# Reading an antibody interface on an archaeal glutaredoxin domain

The surface this antibody Fv covers is a patch of helices and adjoining loops, where leucines and isoleucines lie among charged and polar side chains. It belongs to a glutaredoxin domain-containing protein from a Thermoprotei archaeon.

Target sequence: MVKNPEVYLFVEKNNNECLKAEELLRSLNIPFILIDVDKNGVRGWMLKDFGTMEVPLLATQNAVVIGLKNIENFVKNNIIKPL

Starting design: VH: EVQLLESGGGLVQPGGSLRLSCAASGFTFSDYTMSWVRQAPGKGLEWVSSIIAELDITYYADSVKGRFTISRDNSKNTLYLQMNSLRAEDTAVYYCARFGTGYSPSGYAFDVWGQGTTVTVSS VL: QAVLTQPASLSASPGASASLTCTLRSGRSVGDLSIYWYQQKPGSPPQYLLRYKSDSDKQQGSGVPSRFSGSKDASANAGILLISGLQSEDEADYYCMILVPYSDVFGGGTKLTVL

Backbone model:
């Protein structure tokens, strides 16, 4: 995926857990790139690279974290800073 | 009508403890990330701590990590700051502040402030 | 460690303009960040003024006059608060703020005197 220290959040529209995951990252001032899975080819990209289309999905340099609860635990226990 | 009112400040000796409270009214308290910001006499503003809306996630300034604990009780619309191992440099006015959201036009500004409560750490 | 530096004081005449700088002293560019500005009058809590990231991504606080505006000076890695048409009630302390991961960072503040 990304070799540099970029953070990606994969979301779909009108999904409450995705909205909460996005607000969590923004409230912690974590910079990230928001990926709309309804754009062309993104769900196929997720299946190929992550083996899943589940959202929200957080992808960092060192981790792929699936689901709101797992994302909450991850950011609480792991400091995510851009390089 | 939106109001934040701090209480619990006072005089305490170094090494002592205090618990500050902030009563919120006029808005849906549980929807907002809440913060403490302090101001030492004659000095500037210093962010102290925040607690994320609807979550048990907290973060702190390095100067207070391990000594201060932010918490909230949404059923009482109240924000707390437990301050332990107090030092002279913790002497300040402590403001309760509401942190904006990604859906607010103001973004993540501190858009509502209380009047503050004074903490004096002195022998 | 992100540090925002503001000049301690600035004086300007009524009707003139004041340009308050907020310099970021880290490895980060100010261009990537929203700069938040607050006004504090003696004996009162701070009040939110405005946010500026770019001309297409900015916001004026409720009730804040249009003579207050934000900008950036990329060469100085600084945010700027411009106050035009200075009035006596603009005499106050002004703080900038940025948001960095797991931290909110204020500048040291500038005392603006309107003579």
């Amino acid at each position: 995926m990304v070799k540099n220290p970029e953070v990606y959040l994969f979301v779909e529209k009108n999904n409450n857990e995705c909205l909460k995951a996005e607000e969590l990252l923004r409230s912690l001032n974590i910079p990230f790139i928001l990926i709309d899975v309804d754009k062309n080819g993104v769900r196929g990209w997720m299946l190929k690279d992550f083996g899943t289309m589940e959202v929200p999905l957080l992808a960092t340099q060192n981790a792929v974290v699936i689901g709101l609860k797992n994302i909450e635990n991850f950011v609480k226990n792991n400091i995510i800073k851009p390089l | 009508e939106v109001q934040l009112l701090e209480s619990g400040g006072g005089l305490v000796q170094p090494g002592g403890s205090l618990r500050l409270s902030c009563a919120a009214s006029g808005f849906t308290f549980s929807d907002y990330t809440m913060s403490w910001v302090r101001q030492a006499p004659g000095k500037g503003l210093e962010w102290v701590s925040s607690i994320i809306a609807e979550l048990d996630i907290t973060y702190y300034a390095d100067s207070v990590k391990g000594r201060f604990t932010i918490s909230r009780d949404n059923s009482k619309n109240t924000l707390y700051l437990q301050m332990n191992s107090l030092r002279a440099e913790d002497t300040a006015v402590y403001y309760c502040a509401r942190f904006g959201t990604g859906y607010s036009p103001s973004g993540y500004a501190f858009d509502v402030w209380g009047q503050g409560t004074t903490v004096t750490v002195s022998s | 460690q992100a540090v925002l530096t503001q000049p301690a004081s600035l004086s300007a005449s009524p009707g003139a303009s004041a340009s308050l700088t907020c310099t970021l002293r880290s490895g980060r560019s100010v261009g990537d960040l929203s700069i938040y500005w607050y006004q504090q009058k003696p004996g009162s809590p701070p009040q939110y003024l405005l946010r500026y990231k770019s001309d297409s991504d900015k916001q004026q606080g409720s009730g804040v006059p249009s003579r207050f505006s934000g900008s950036k000076d990329a060469s100085a890695n600084a945010g700027i608060l411009l106050i035009s048409g200075l009035q006596s009630e603009d005499e106050a302390d002004y703080y900038c703020m940025i948001l960095v991961p797991y931290s909110d960072v204020f500048g040291g503040g500038t005392k603006l005197t309107v003579l």

All structures and outcomes here are computed, and none has been tested by experiment. Numbering is sequential along each chain and follows no antibody scheme. Binder residues are marked VH or VL, and unmarked residues belong to the target.

## 1. VL Tyr102Trp

Problem: What does a larger ring, VL Tyr102Trp, do in CDR-L3?

Solution: The replacement is predicted to be damaging. Tyrosine nestles among Leu28, Ile30, Ile79 and Ile80, pairs its backbone with that of Leu28, and hydrogen bonds through its hydroxyl to the Val75 backbone. With tryptophan, the complex cannot be modelled reliably.

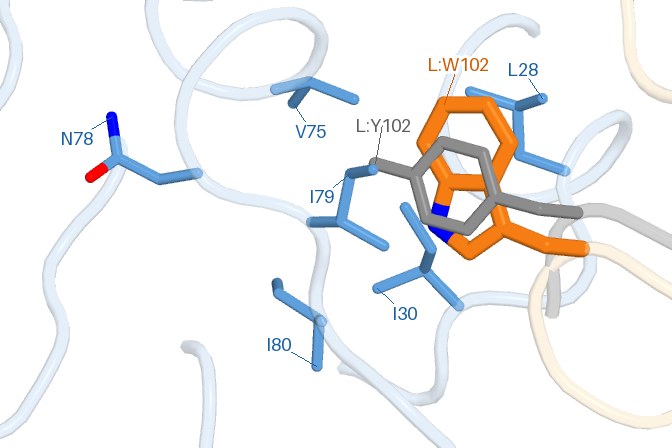
VL Tyr102Trp near Leu28, Ile30 and Val75, with the old side chain gray, the new one orange and target residues blue. Each close-up shows one of several predicted models, with close polar atoms joined by dashes; only those that persist from model to model count as bonds in the text.

## 2. VL Tyr102Phe

Problem: How does VL Tyr102Phe, which removes just the hydroxyl, fare?

Solution: It is predicted to be severely damaging, and no dependable pose emerges. Phenylalanine could offer much the same ring packing, which suggests that the hydrogen bond to Val75 matters.

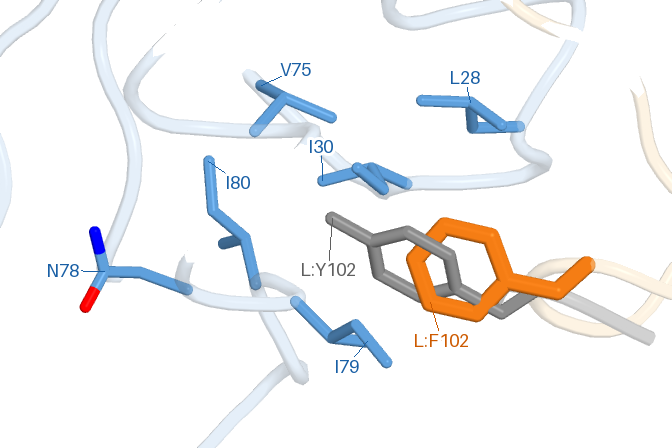
VL Tyr102Phe beside Leu28, Val75 and Ile80.

## 3. VL Tyr102Leu

Problem: What about an aliphatic side chain, VL Tyr102Leu?

Solution: This too is predicted to be severely damaging, leaving the binder's placement uncertain. Leucine has neither the ring nor the hydroxyl, so matching the oily character of Leu28 and Ile30 appears insufficient.

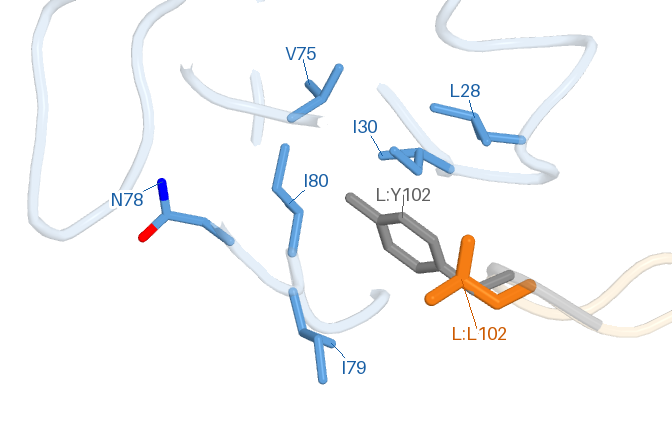
VL Tyr102Leu among Leu28, Ile30 and Ile79.

## 4. VL Pro101Val

Problem: One position earlier in CDR-L3, what follows from VL Pro101Val?

Solution: Valine is predicted to be damaging. Proline rests against Asn29 and Pro82, while the variant has no reliable pose. Proline's ring restricts the backbone and may help aim the neighbouring tyrosine.

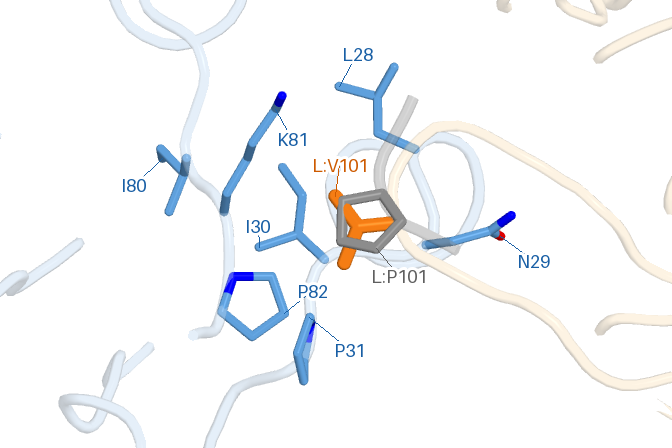
VL Pro101Val with Asn29, Pro31 and Pro82.

## 5. VH Ile57Phe

Problem: How does CDR-H2 respond to VH Ile57Phe?

Solution: The variant is predicted to be tolerated, about level with the running best, and is not carried forward. Isoleucine touches Leu24 and Glu72, and phenylalanine adds Leu28, Val75 and Lys76. However, VH Leu55 loses contact with Glu72, and both VH Gly102 and VH Tyr108 lose hydrogen bonds to Glu23. The gains and losses plausibly cancel.

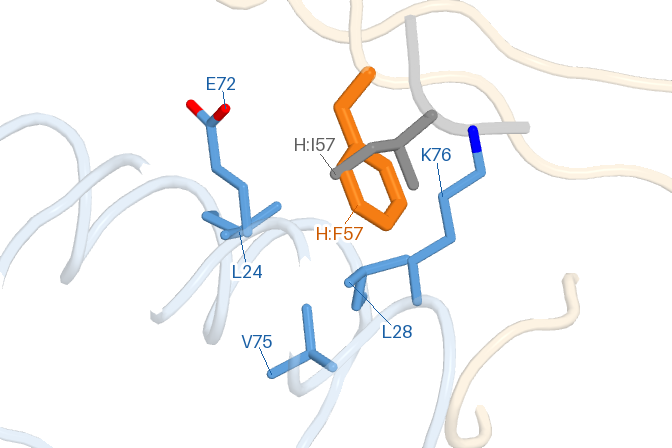
VH Ile57Phe near Leu24, Leu28, Glu72, Val75 and Lys76.

## 6. VL Val100Thr

Problem: What happens when VL Val100Thr puts a polar group into CDR-L3?

Solution: The effect is predicted to be damaging. Valine hydrogen bonds to Asn29 through its backbone, which threonine could also do, yet the variant yields no trustworthy complex. The contacts leave this unexplained.

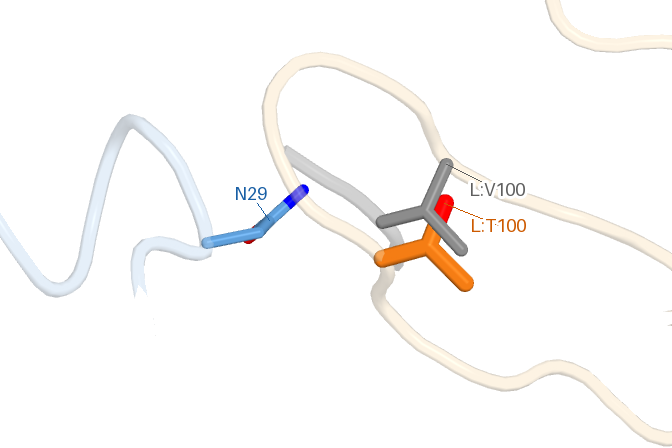
VL Val100Thr next to Asn29.

## 7. VL Tyr102Glu

Problem: How does a negative charge, VL Tyr102Glu, compare?

Solution: Glutamate is predicted to be damaging, with no settled pose. A carboxylate probably suits the hydrophobic surroundings poorly, and it cannot donate a hydrogen bond to Val75. Why it costs less than phenylalanine or leucine is unclear.

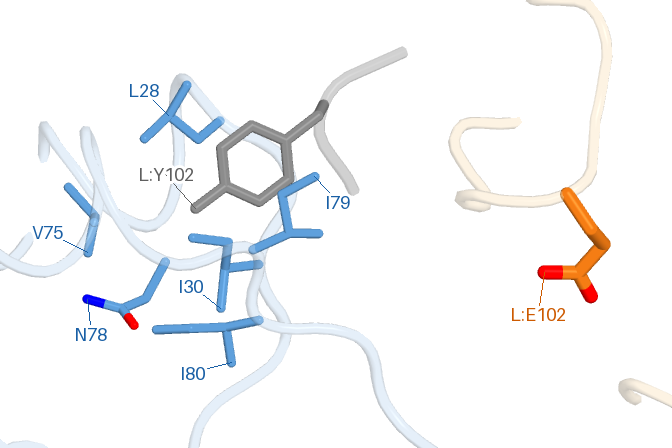
VL Tyr102Glu, laid onto the earlier design's pose, near Leu28, Ile30 and Val75.

## 8. VL Pro101Ile

Problem: What does the bulkier VL Pro101Ile bring?

Solution: It is predicted to be strongly damaging, and the model no longer places the binder with confidence. Like valine, isoleucine branches close to the backbone and lacks proline's ring. Its extra size may fit still less well beside Asn29 and Pro82.

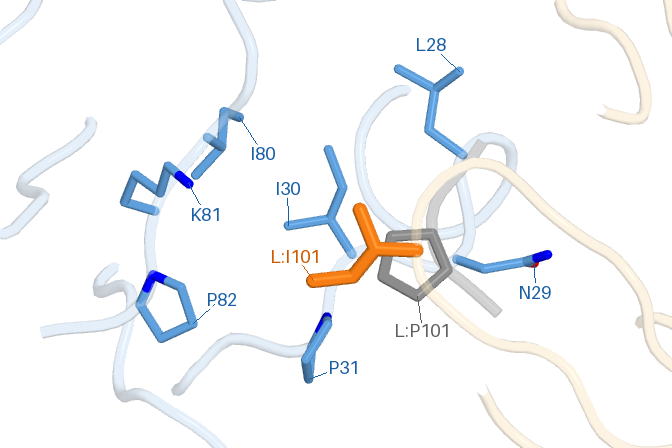
VL Pro101Ile with Asn29, Ile80 and Pro82.

## 9. VH Tyr108Phe

Problem: In CDR-H3, what is the effect of VH Tyr108Phe?

Solution: Removing this hydroxyl is predicted to be damaging. Tyrosine lies against Glu23 and Arg26 and hydrogen bonds to Glu23. The variant's pose is uncertain, but phenylalanine's inability to make that bond is a likely cause.

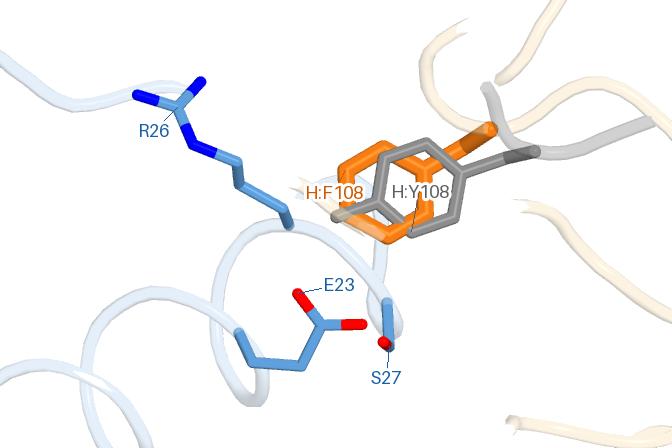
VH Tyr108Phe beside Glu23, Arg26 and Ser27.

## 10. VL Asp104Trp

Problem: What if VL Asp104Trp trades a small CDR-L3 acid for a large aromatic?

Solution: The trade is predicted to be damaging and gives no reliable arrangement. Aspartate hydrogen bonds to Asn29. Tryptophan's side chain cannot accept such a bond, and its bulk may also crowd the loop.

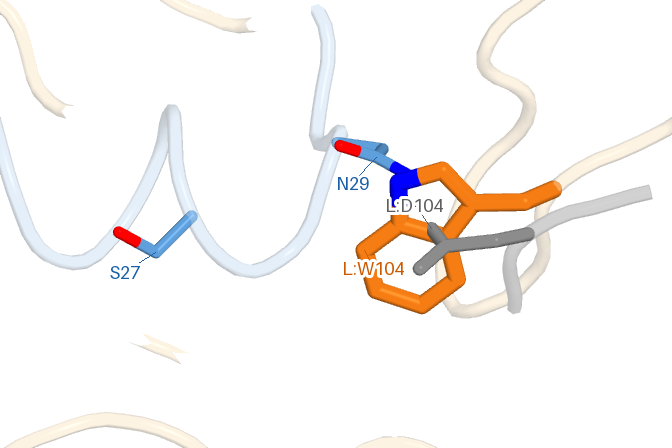
VL Asp104Trp near Ser27 and Asn29.

## 11. VH Leu55Phe

Problem: How does an aromatic ring in CDR-H2, VH Leu55Phe, perform?

Solution: It is predicted to be advantageous, and the variant becomes the running best. Leucine contacts Leu24 and Glu72, while phenylalanine keeps both and also reaches Leu68. The broader ring seems to cover more hydrophobic helix surface without costing contacts elsewhere.

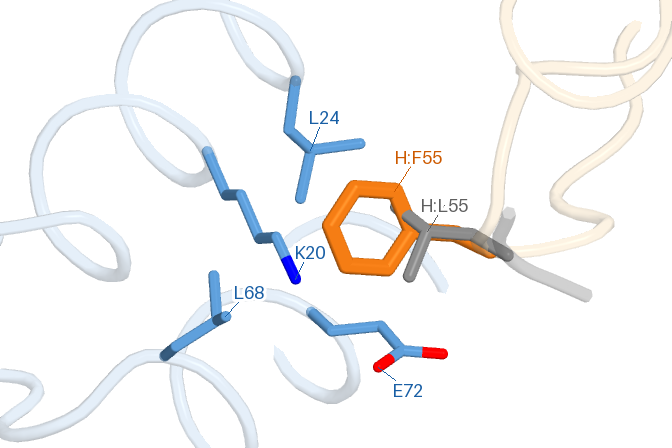
VH Leu55Phe with Lys20, Leu24, Leu68 and Glu72.

## 12. VL Val100Gln

Problem: What does the longer, polar VL Val100Gln do?

Solution: Glutamine is predicted to be tolerated, leaving the running best unchanged. It only grazes Leu28 and Asn29, and the hydrogen bonds to Asn29 from this position, VL Ser103 and VL Asp104 disappear. New contacts may compensate: the VL Leu99 backbone bonds to Asn29, and VL Pro101 meets Lys81.

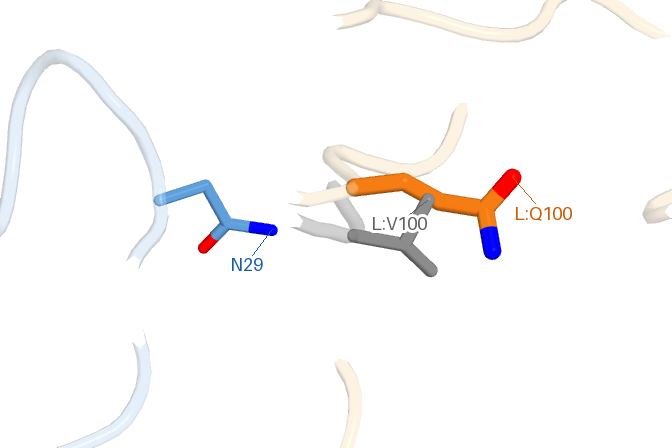
VL Val100Gln next to Asn29.

## 13. VL Tyr102Lys

Problem: How is a positive charge, VL Tyr102Lys, received?

Solution: Lysine is predicted to be severely damaging, with no credible pose. In the running best, tyrosine sits against Leu28, Ile30 and Ile80 and bonds to Val75. Lysine can donate hydrogen bonds, but a flexible, charged chain is probably a poor substitute for the ring.

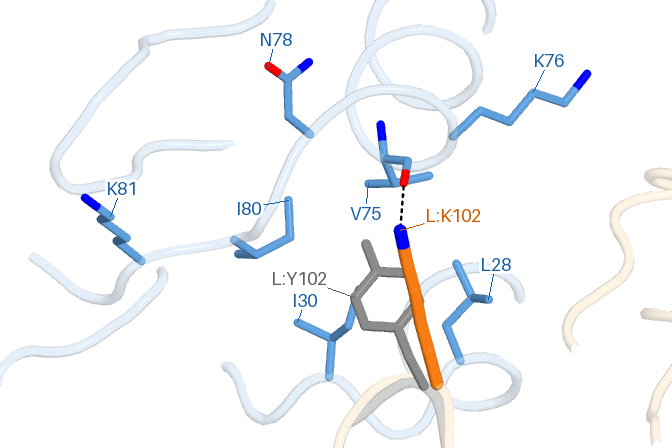
VL Tyr102Lys near Leu28, Ile30, Val75 and Ile80.

## 14. VL Tyr102Arg

Problem: And VL Tyr102Arg, with its flat guanidinium group?

Solution: This variant is also predicted to be severely damaging, and its placement is unresolved. A planar donor is apparently not enough. The site seems to favor an uncharged ring that holds a hydroxyl within reach of Val75.

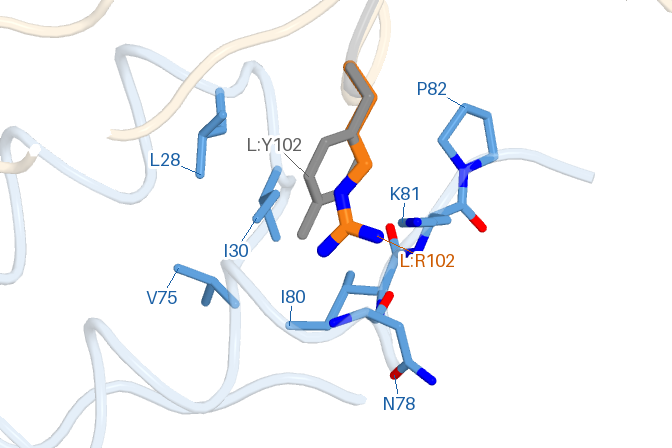
VL Tyr102Arg, laid onto the earlier design's pose, near Leu28, Val75 and Ile80.

## 15. VH Phe99Arg

Problem: What comes of placing a charge in CDR-H3 with VH Phe99Arg?

Solution: Arginine is predicted to be advantageous and joins VH Leu55Phe in the running best. Phenylalanine hardly reaches Ser27 and Asn29, whereas arginine hydrogen bonds to the Ser27 backbone and to Asn29. A long donor likely suits this polar spot, where the helix gives way to a loop.

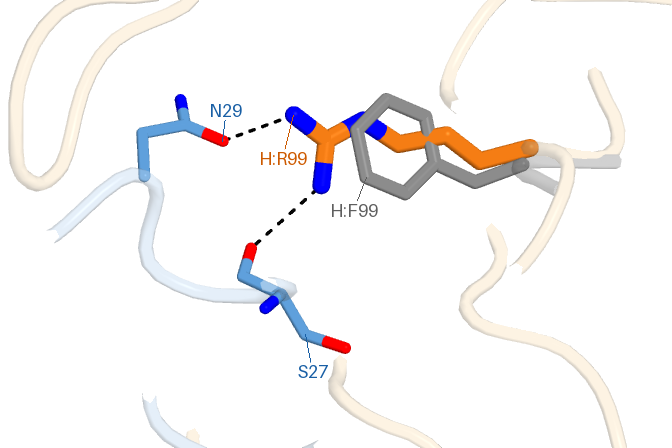
VH Phe99Arg beside Ser27 and Asn29.

## 16. VL Leu99Phe

Problem: How does CDR-L3 take the larger VL Leu99Phe?

Solution: The replacement is predicted to be strongly damaging. Both side chains lean on Asn29, so the contacts do not account for the drop. The ring might strain the surrounding binder loops, but that is conjecture.

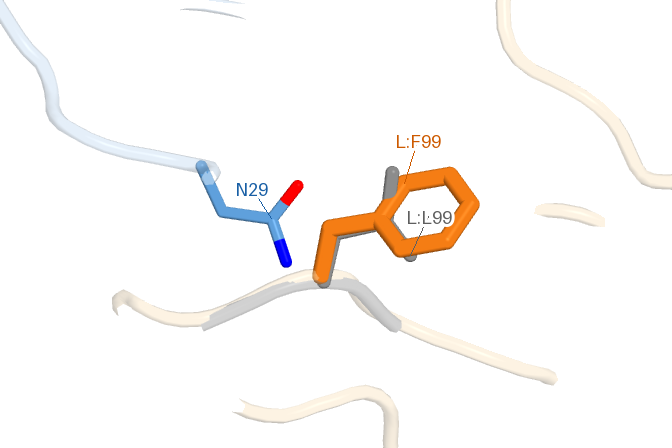
VL Leu99Phe next to Asn29.

## 17. VL Ser103Thr

Problem: What does one more methyl group in CDR-L3, VL Ser103Thr, do?

Solution: Threonine is predicted to be advantageous and is carried into the running best. Both residues make the same backbone hydrogen bond to Asn29, so no new contact explains the gain. The branched side chain may steady the loop.

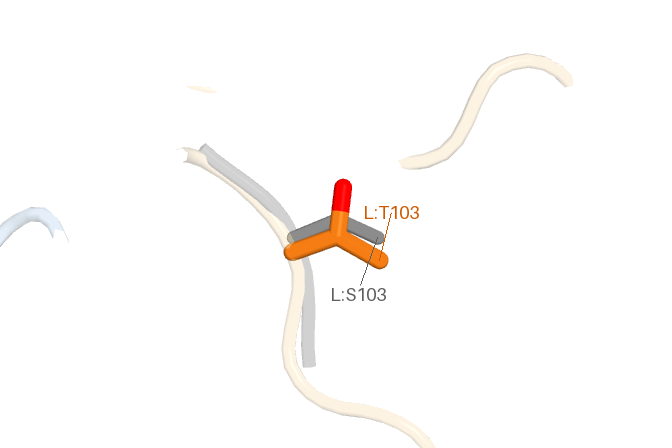
VL Ser103Thr, with no target residue close enough to be drawn.

## 18. VH Ile52His

Problem: What results from a polar ring in CDR-H2, VH Ile52His?

Solution: Histidine is predicted to be severely damaging. Isoleucine covers Ser27 and Leu28, while histidine touches Leu24 and hydrogen bonds to Ser27. Elsewhere, the VH Asp56 backbone gains a bond to Glu72, VH Ile57 meets Leu28, and VH Tyr108 meets Ser27. These additions do not explain the decline, though burying a polar ring in place of isoleucine may cost more than they return.

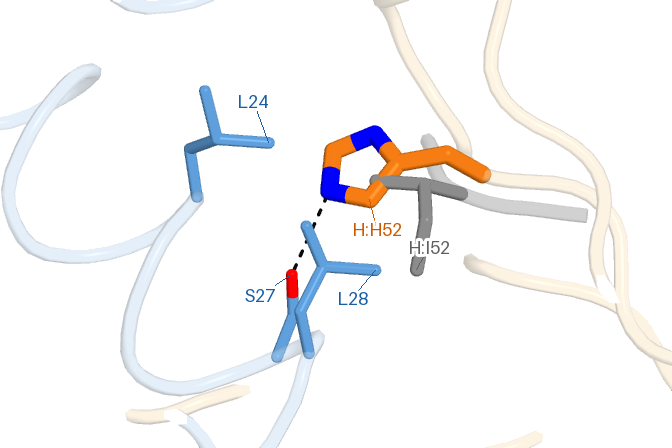
VH Ile52His with Leu24, Ser27 and Leu28.

## What this target wants from a binder

The overall best is VH Leu55Phe + VH Phe99Arg + VL Ser103Thr, whose confidently modelled interface is predicted to be far better than that of the starting design.

Final design: VH: EVQLLESGGGLVQPGGSLRLSCAASGFTFSDYTMSWVRQAPGKGLEWVSSIIAEFDITYYADSVKGRFTISRDNSKNTLYLQMNSLRAEDTAVYYCARRGTGYSPSGYAFDVWGQGTTVTVSS VL: QAVLTQPASLSASPGASASLTCTLRSGRSVGDLSIYWYQQKPGSPPQYLLRYKSDSDKQQGSGVPSRFSGSKDASANAGILLISGLQSEDEADYYCMILVPYTDVFGGGTKLTVL

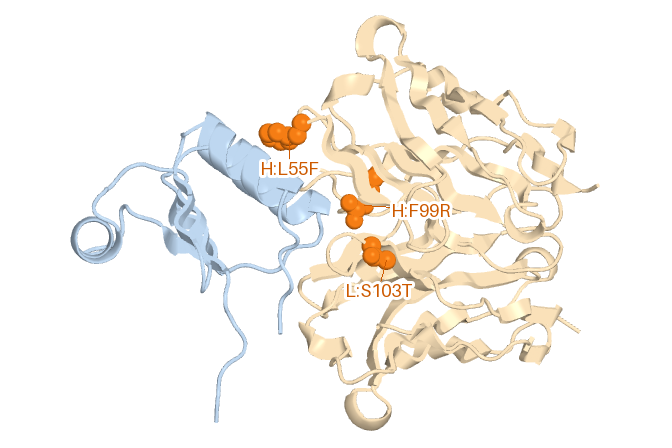
The whole final complex, target pale blue and binder pale orange, with the side chains that differ from the start as orange spheres.

The predictions favor a CDR-L3 that sets VL Tyr102 among Leu28, Ile30, Ile79 and Ile80, with its hydroxyl bonded to the Val75 backbone. Around Asn29, they favor packing from VL Leu99 and VL Pro101, backbone bonds from VL Val100 and VL Thr103, a small acceptor at VL Asp104 and a long donor at VH Arg99.

Along the helices, they favor an aliphatic VH Ile52 over Ser27 and Leu28, an aromatic VH Phe55 over Leu24 and Leu68, and the hydroxyl of VH Tyr108 at Glu23. VH Glu54 forms a salt bridge with Lys20 and VH Tyr59 bonds to the Ser27 backbone, although no variant tests either.

The predictions argue against replacing VL Tyr102 or VL Pro101, removing hydrogen-bonded tyrosine hydroxyls, and putting large rings at VL 99 or VL 104, threonine at VL 100 or histidine at VH 52. Extra contacts appear most useful when they leave the existing ones intact.